Q: The target is a DUF1805 domain-containing protein from unclassified Elusimicrobiota: MNTIDIKIGNKNEVGYEIKMQNAVLVLVKTEKGFVMCGYLDIKTAEKLGDAACIVRGVKSVDDLLNAKIVEMTKKAEKLGIKLGVTGREALEKLS

The starting design is a 63-residue minibinder: PKSKDQALEKFKADIARESQAEIAKLGVTDPKEKNAIYRNWMGKHAISFVADLARAEEAEANS

How does it sit?

A: Its first helix lays Phe11 against target Met20 and Leu25. On its second, Met42 meets those residues and target Tyr39, Gly43 makes a backbone hydrogen bond with target Asp41, and Ala46, Ile47 and Val50 cover a largely hydrophobic surface. These structures and all the outcomes are computed predictions, not measurements.

Q: With that as the template, take binder methionine 42 to phenylalanine, lysine 44 to serine, alanine 46 to tryptophan and leucine 53 to phenylalanine. Good idea or bad?

A: Bad; predicted binding drops sharply, and no reliable pose emerges. The larger rings may crowd the interface, as where Ala46 meets target Met36, but no single edit can be blamed.

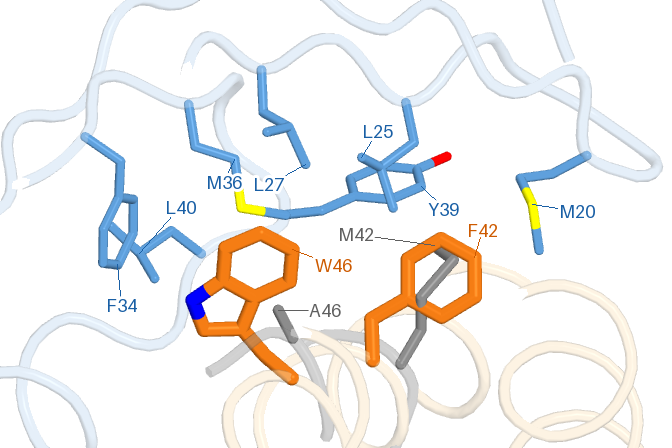
Methionine 42 to phenylalanine and alanine 46 to tryptophan, old side chains gray and new orange, with target Met20, Leu25 and Met36 in blue. Only one of the repeated predictions is pictured each time, with dashes for its possible hydrogen bonds; only those that persist from model to model count as bonds in the text.

Q: Any benefit from isoleucine 15 to tyrosine?

A: None; it's a predicted liability. Ile15 only grazes target Met20, while tyrosine rests against it and hydrogen-bonds to target Asn22. But binder Asn35 loses its own bond to that asparagine, and contacts with target Gln21 and Phe34 go, so the ring probably displaces more than it adds.

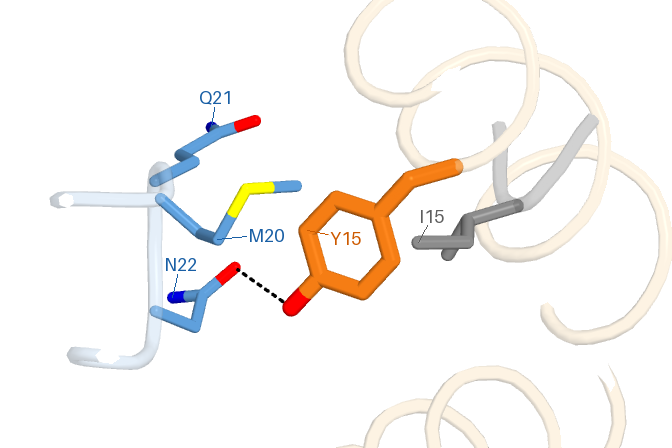
Isoleucine 15 to tyrosine, beside target Met20, Gln21 and Asn22.

Q: Tell me whether valine 50 to glutamate leaves binding better or worse.

A: Worse, as modelled. Glutamate keeps valine's contacts with target Lys29 and Phe34 and adds a salt bridge to the lysine, while binder Ile47 loses that phenylalanine. The bridge may not repay the cost of partly burying a charge.

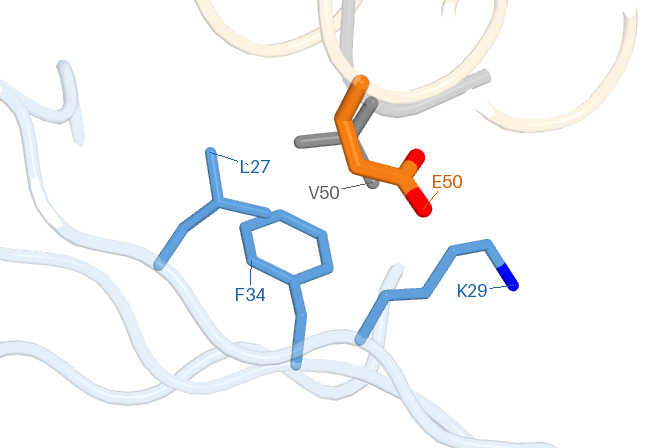
Valine 50 to glutamate, near target Leu27, Lys29 and Phe34.

Q: Is binding lower or higher after isoleucine 15 to valine, arginine 39 to methionine, methionine 42 to valine and alanine 54 to leucine?

A: Predicted to be lower. Binder Met39 gains target Ala23, but Val42 keeps only target Leu25, giving up Met20 and Tyr39. Val15 makes no lasting contact, and packing on target Phe34 disappears. Shorter side chains plausibly leave gaps, though the effects can't be separated.

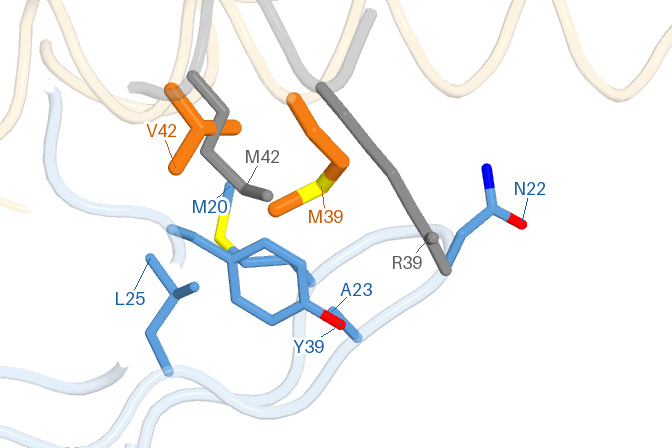
Methionine 42 to valine and arginine 39 to methionine, near target Met20, Ala23, Leu25 and Tyr39.

Q: What does leucine 8 to tyrosine do to the strength of the complex?

A: Nothing notable is predicted. Tyrosine keeps target Met1, reaches Ile18 and hydrogen-bonds to the target's Lys19 backbone. Extra contacts needn't mean a better design.

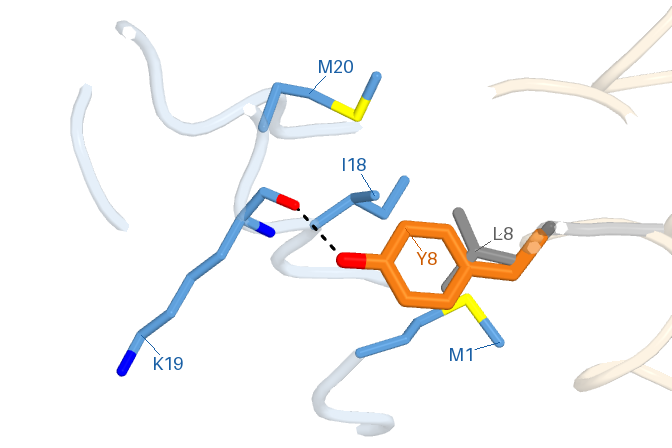
Leucine 8 to tyrosine, with target Met1, Ile18 and Lys19.

Q: Is the mutant with lysine 4 to alanine, glycine 43 to aspartate, leucine 53 to methionine and glutamate 57 to aspartate a stronger binder than the template?

A: No, it's predicted to be far weaker, with no dependable placement. The original residues 4, 53 and 57 all touch target Tyr16, and Asp43 would bring a like charge beside target Asp41. Either disturbance could contribute.

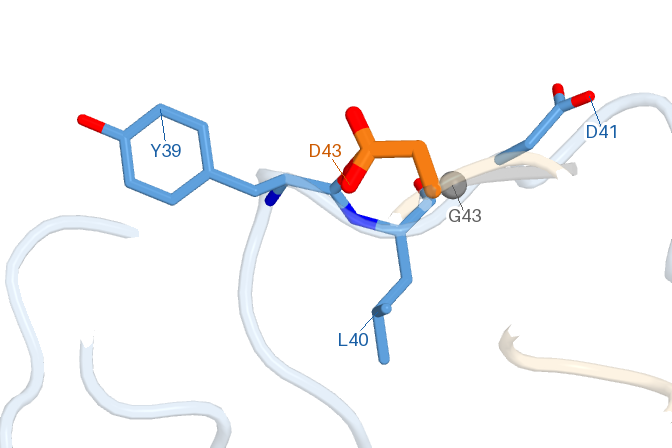
Glycine 43 to aspartate, by target Tyr39, Leu40 and Asp41.

Q: Lysine 4 to alanine, leucine 8 to arginine, tyrosine 38 to phenylalanine and glutamate 57 to lysine: good idea or bad?

A: Bad; computed binding drops. Arg8 adds target Ile18, but binder positions 4 and 57 both release target Tyr16. Phe38 only brushes target Gln21, and the bond to target Asn22 goes. The losses seem to outweigh the gain.

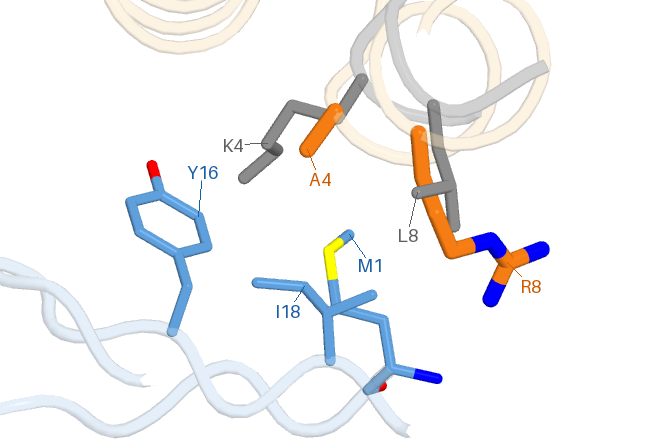
Leucine 8 to arginine and lysine 4 to alanine, near target Met1, Tyr16 and Ile18.

Q: Any benefit from alanine 54 to glycine?

A: Yes, a predicted benefit, and this mutant becomes the template. Either residue merely skims target Lys29, so the contacts don't explain it.

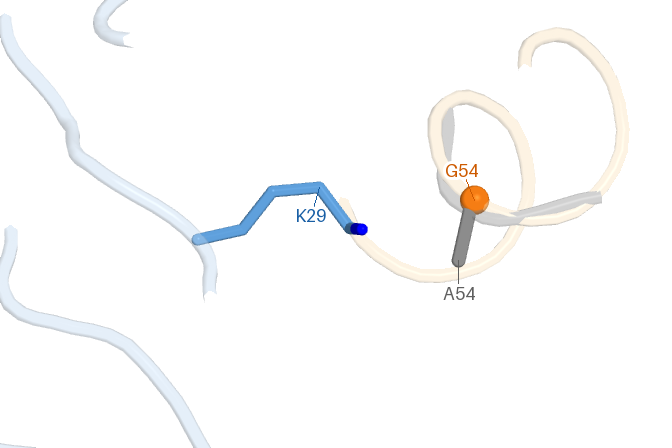
Alanine 54 to glycine, beside target Lys29.

Q: Tell me whether arginine 39 to isoleucine leaves binding better or worse.

A: Neither; predicted binding is about equal, so the template stays. Both lean on target Tyr39, suggesting that the ring needs hydrocarbon contact more than charge.

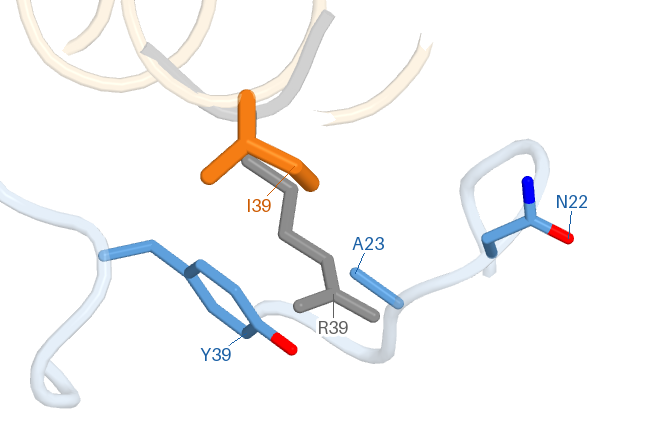
Arginine 39 to isoleucine, near target Ala23 and Tyr39.

Q: Is binding lower or higher after phenylalanine 11 to glycine, arginine 39 to histidine, methionine 42 to glutamate and glutamate 57 to proline?

A: Much lower in the prediction, with no trustworthy pose. Removing Phe11's ring and charging position 42 probably spoils the hydrophobic cover over target Met20 and Leu25. Proline also can't reproduce Glu57's bonds to target Tyr16 and Lys29.

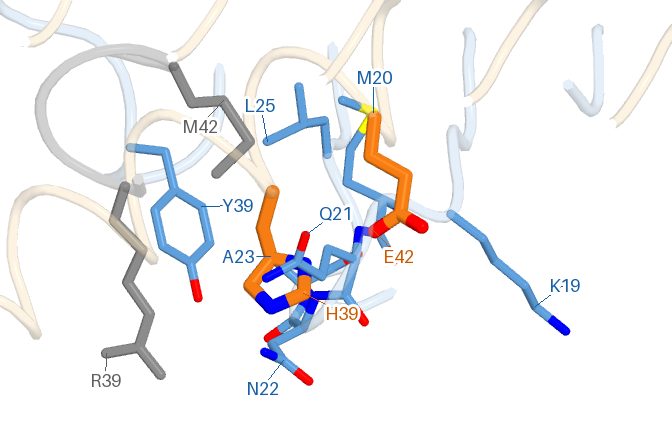
Methionine 42 to glutamate and arginine 39 to histidine, laid onto the template's pose near target Met20, Leu25 and Tyr39.

Q: What does isoleucine 47 to proline do to the strength of the complex?

A: It's predicted to strengthen it greatly, and the edit joins the template. Proline keeps target Leu40, Ala45 and Leu48 while trading Phe34 for Thr44. It often disrupts helices, but here its compact ring may fit the target's helix better, or favor a useful bend in the binder.

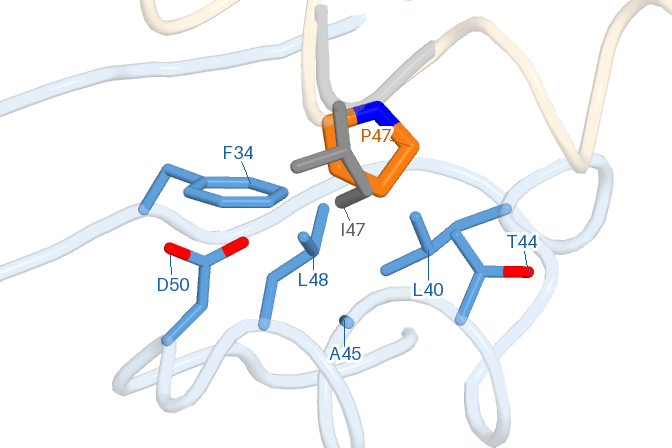
Isoleucine 47 to proline, against target Leu40, Thr44, Ala45 and Leu48.

Q: Is the lysine 25 to arginine mutant a stronger binder?

A: No, equivalent as modelled. This first-helix position stays positive, and neither residue holds a contact with the target.

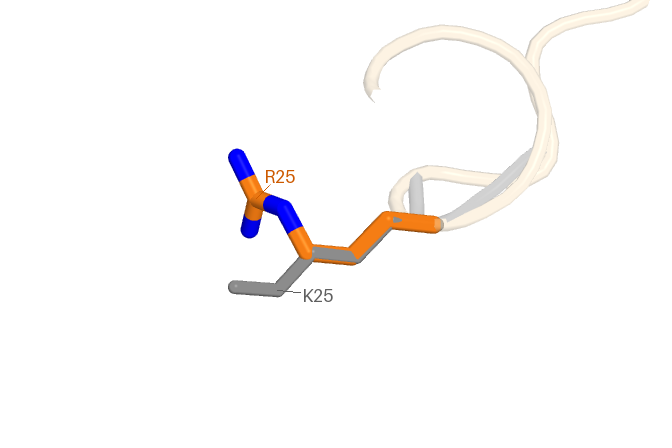
Lysine 25 to arginine, with no target residue close enough to draw.

Q: Isoleucine 15 to leucine: good idea or bad?

A: Bad; predicted binding falls steeply, and the pose becomes uncertain. Ile15's faint touch on target Met20 doesn't account for that. Its particular shape may support the binder's own packing.

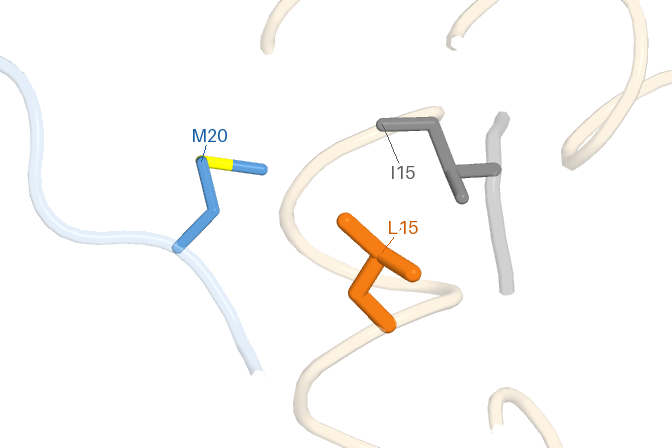
Isoleucine 15 to leucine, laid onto the template's pose beside target Met20.

Q: Any benefit from lysine 2 to leucine, glutamate 18 to aspartate, arginine 39 to isoleucine and asparagine 40 to lysine?

A: Yes, a computed benefit, and all four enter the template. Only position 39 steadily touches the target, still at Tyr39, and that edit alone is neutral in an earlier template. Binder Lys44 gains a salt bridge to target Asp41, while Glu57 loses its bridge to target Lys29. The gain may be indirect, and no one edit earns the credit.

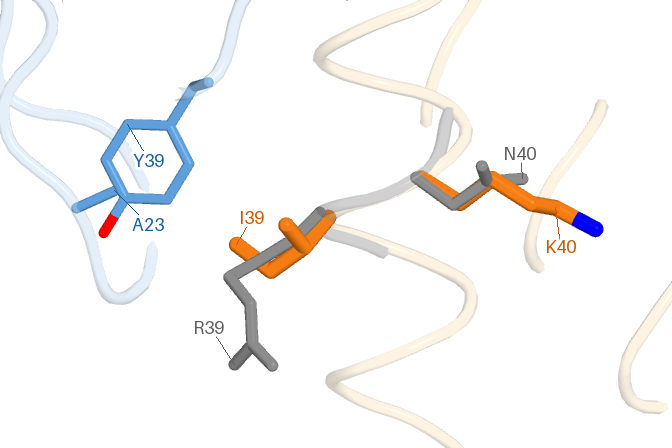
Arginine 39 to isoleucine and asparagine 40 to lysine, near target Ala23 and Tyr39.

Q: Tell me whether leucine 8 to methionine, isoleucine 15 to tyrosine, valine 50 to aspartate and leucine 53 to isoleucine leave binding better or worse.

A: Far worse by prediction, without a convincing pose. In the template, Leu8 meets target Ile18, and Val50 and Leu53 share target Leu27. Tyr15 and an acid at 50 are plausible culprits, given the earlier single edits.

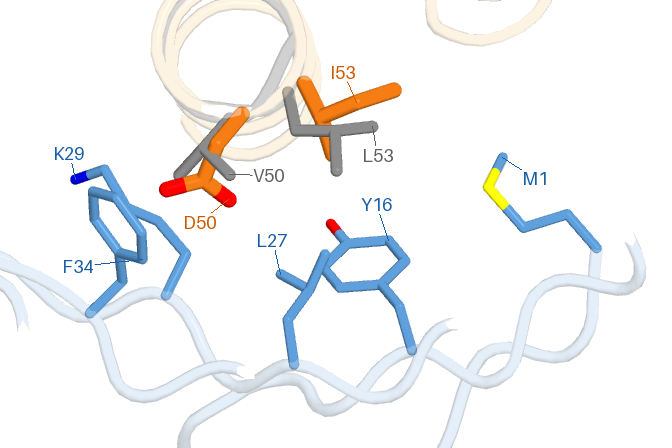
Valine 50 to aspartate and leucine 53 to isoleucine, laid onto the template's pose near target Tyr16, Leu27 and Phe34.

Q: Is binding lower or higher after glycine 43 to serine?

A: Neither; it's modelled as essentially the same. Serine keeps the backbone bond to target Asp41, contacts Leu40 and hydrogen-bonds to the target's Tyr39 backbone. A small side chain apparently fits, but the template keeps glycine.

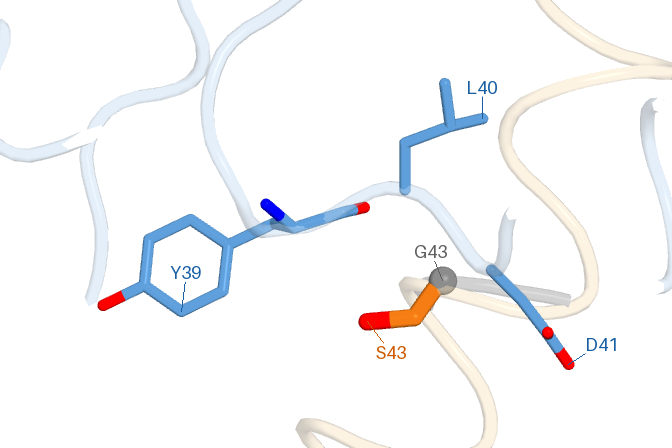
Glycine 43 to serine, by target Tyr39, Leu40 and Asp41.

Q: What do proline 1 to asparagine, tryptophan 41 to valine, methionine 42 to leucine and lysine 44 to isoleucine do to the complex's strength?

A: Nothing notable, by prediction. Binder positions 1 and 41 stay off the interface. Leu42 loses target Tyr39 but retains Met20 and Leu25, which may suffice. Ile44 still touches target Asp41, so the lost salt bridge looks dispensable here.

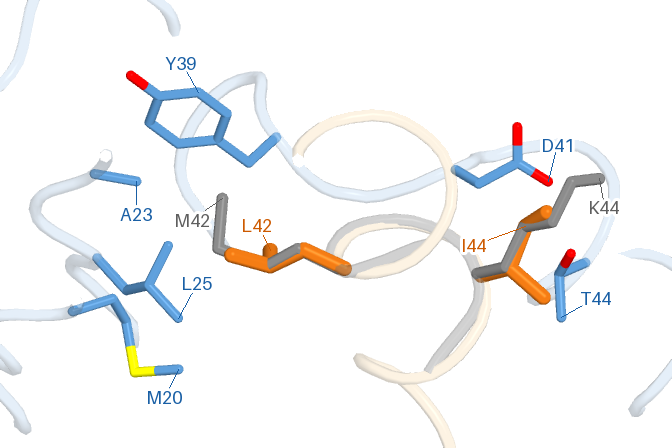
Methionine 42 to leucine and lysine 44 to isoleucine, near target Met20, Leu25, Tyr39 and Asp41.

Q: Is the tyrosine 38 to phenylalanine mutant stronger than the template?

A: No, it's predicted to be equivalent. Both rings rest on target Gln21, so the hydroxyl seems to add little.

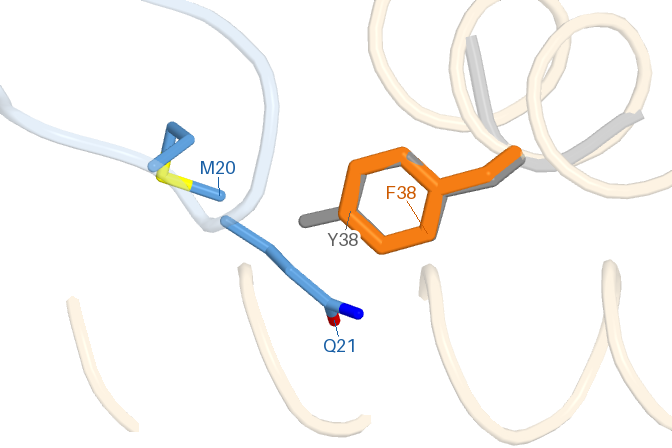
Tyrosine 38 to phenylalanine, beside target Met20 and Gln21.

Q: Alanine 46 to tryptophan: good idea or bad?

A: Bad; expected binding drops a long way. Tryptophan keeps target Met36 and adds Leu40, and Glu57 regains its bridge to target Lys29, but Pro47 loses target Ala45. The bulky ring probably wedges apart a close fit.

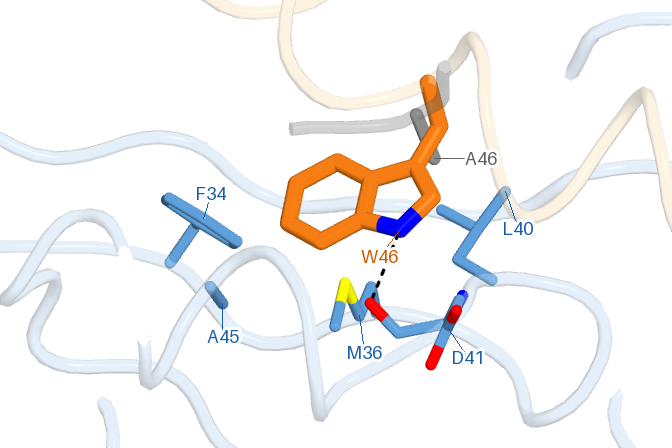
Alanine 46 to tryptophan, among target Met36, Leu40 and Ala45.

Q: Which design comes out best?

A: The current template: PLSKDQALEKFKADIARDSQAEIAKLGVTDPKEKNAIYIKWMGKHAPSFVADLGRAEEAEANS

It carries alanine 54 to glycine, isoleucine 47 to proline, lysine 2 to leucine, glutamate 18 to aspartate, arginine 39 to isoleucine and asparagine 40 to lysine. It is predicted to bind far better than the start, with a confidently modelled interface.

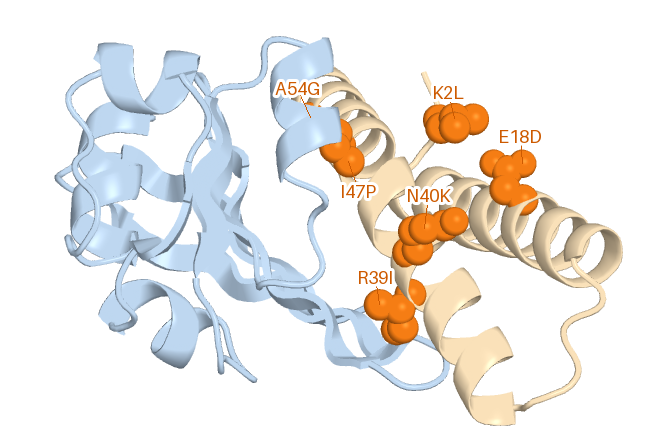
The whole final complex, target pale blue and binder pale orange, with side chains that differ from the start as orange spheres.

Q: So what does this target want from a binder?

A: The predictions favor close hydrophobic cover: Phe11 and methionine, or perhaps leucine, at 42 over target Met20 and Leu25, a small Ala46 against target Met36, and Val50 on target Leu27 and Phe34. The clearest gain comes from Pro47 against target Leu40 and the neighboring helix. They also favor glycine or serine at 43 for the backbone bond to target Asp41, preserved contacts with target Tyr16, and Ile15 and Gly54, although those two hardly touch the target. Binder positions 8, 38 and 39 allow some variation. The predictions argue against bulk at 46, an acid at 50 and even a conservative swap at 15, and, less certainly, against acids at 42 or 43.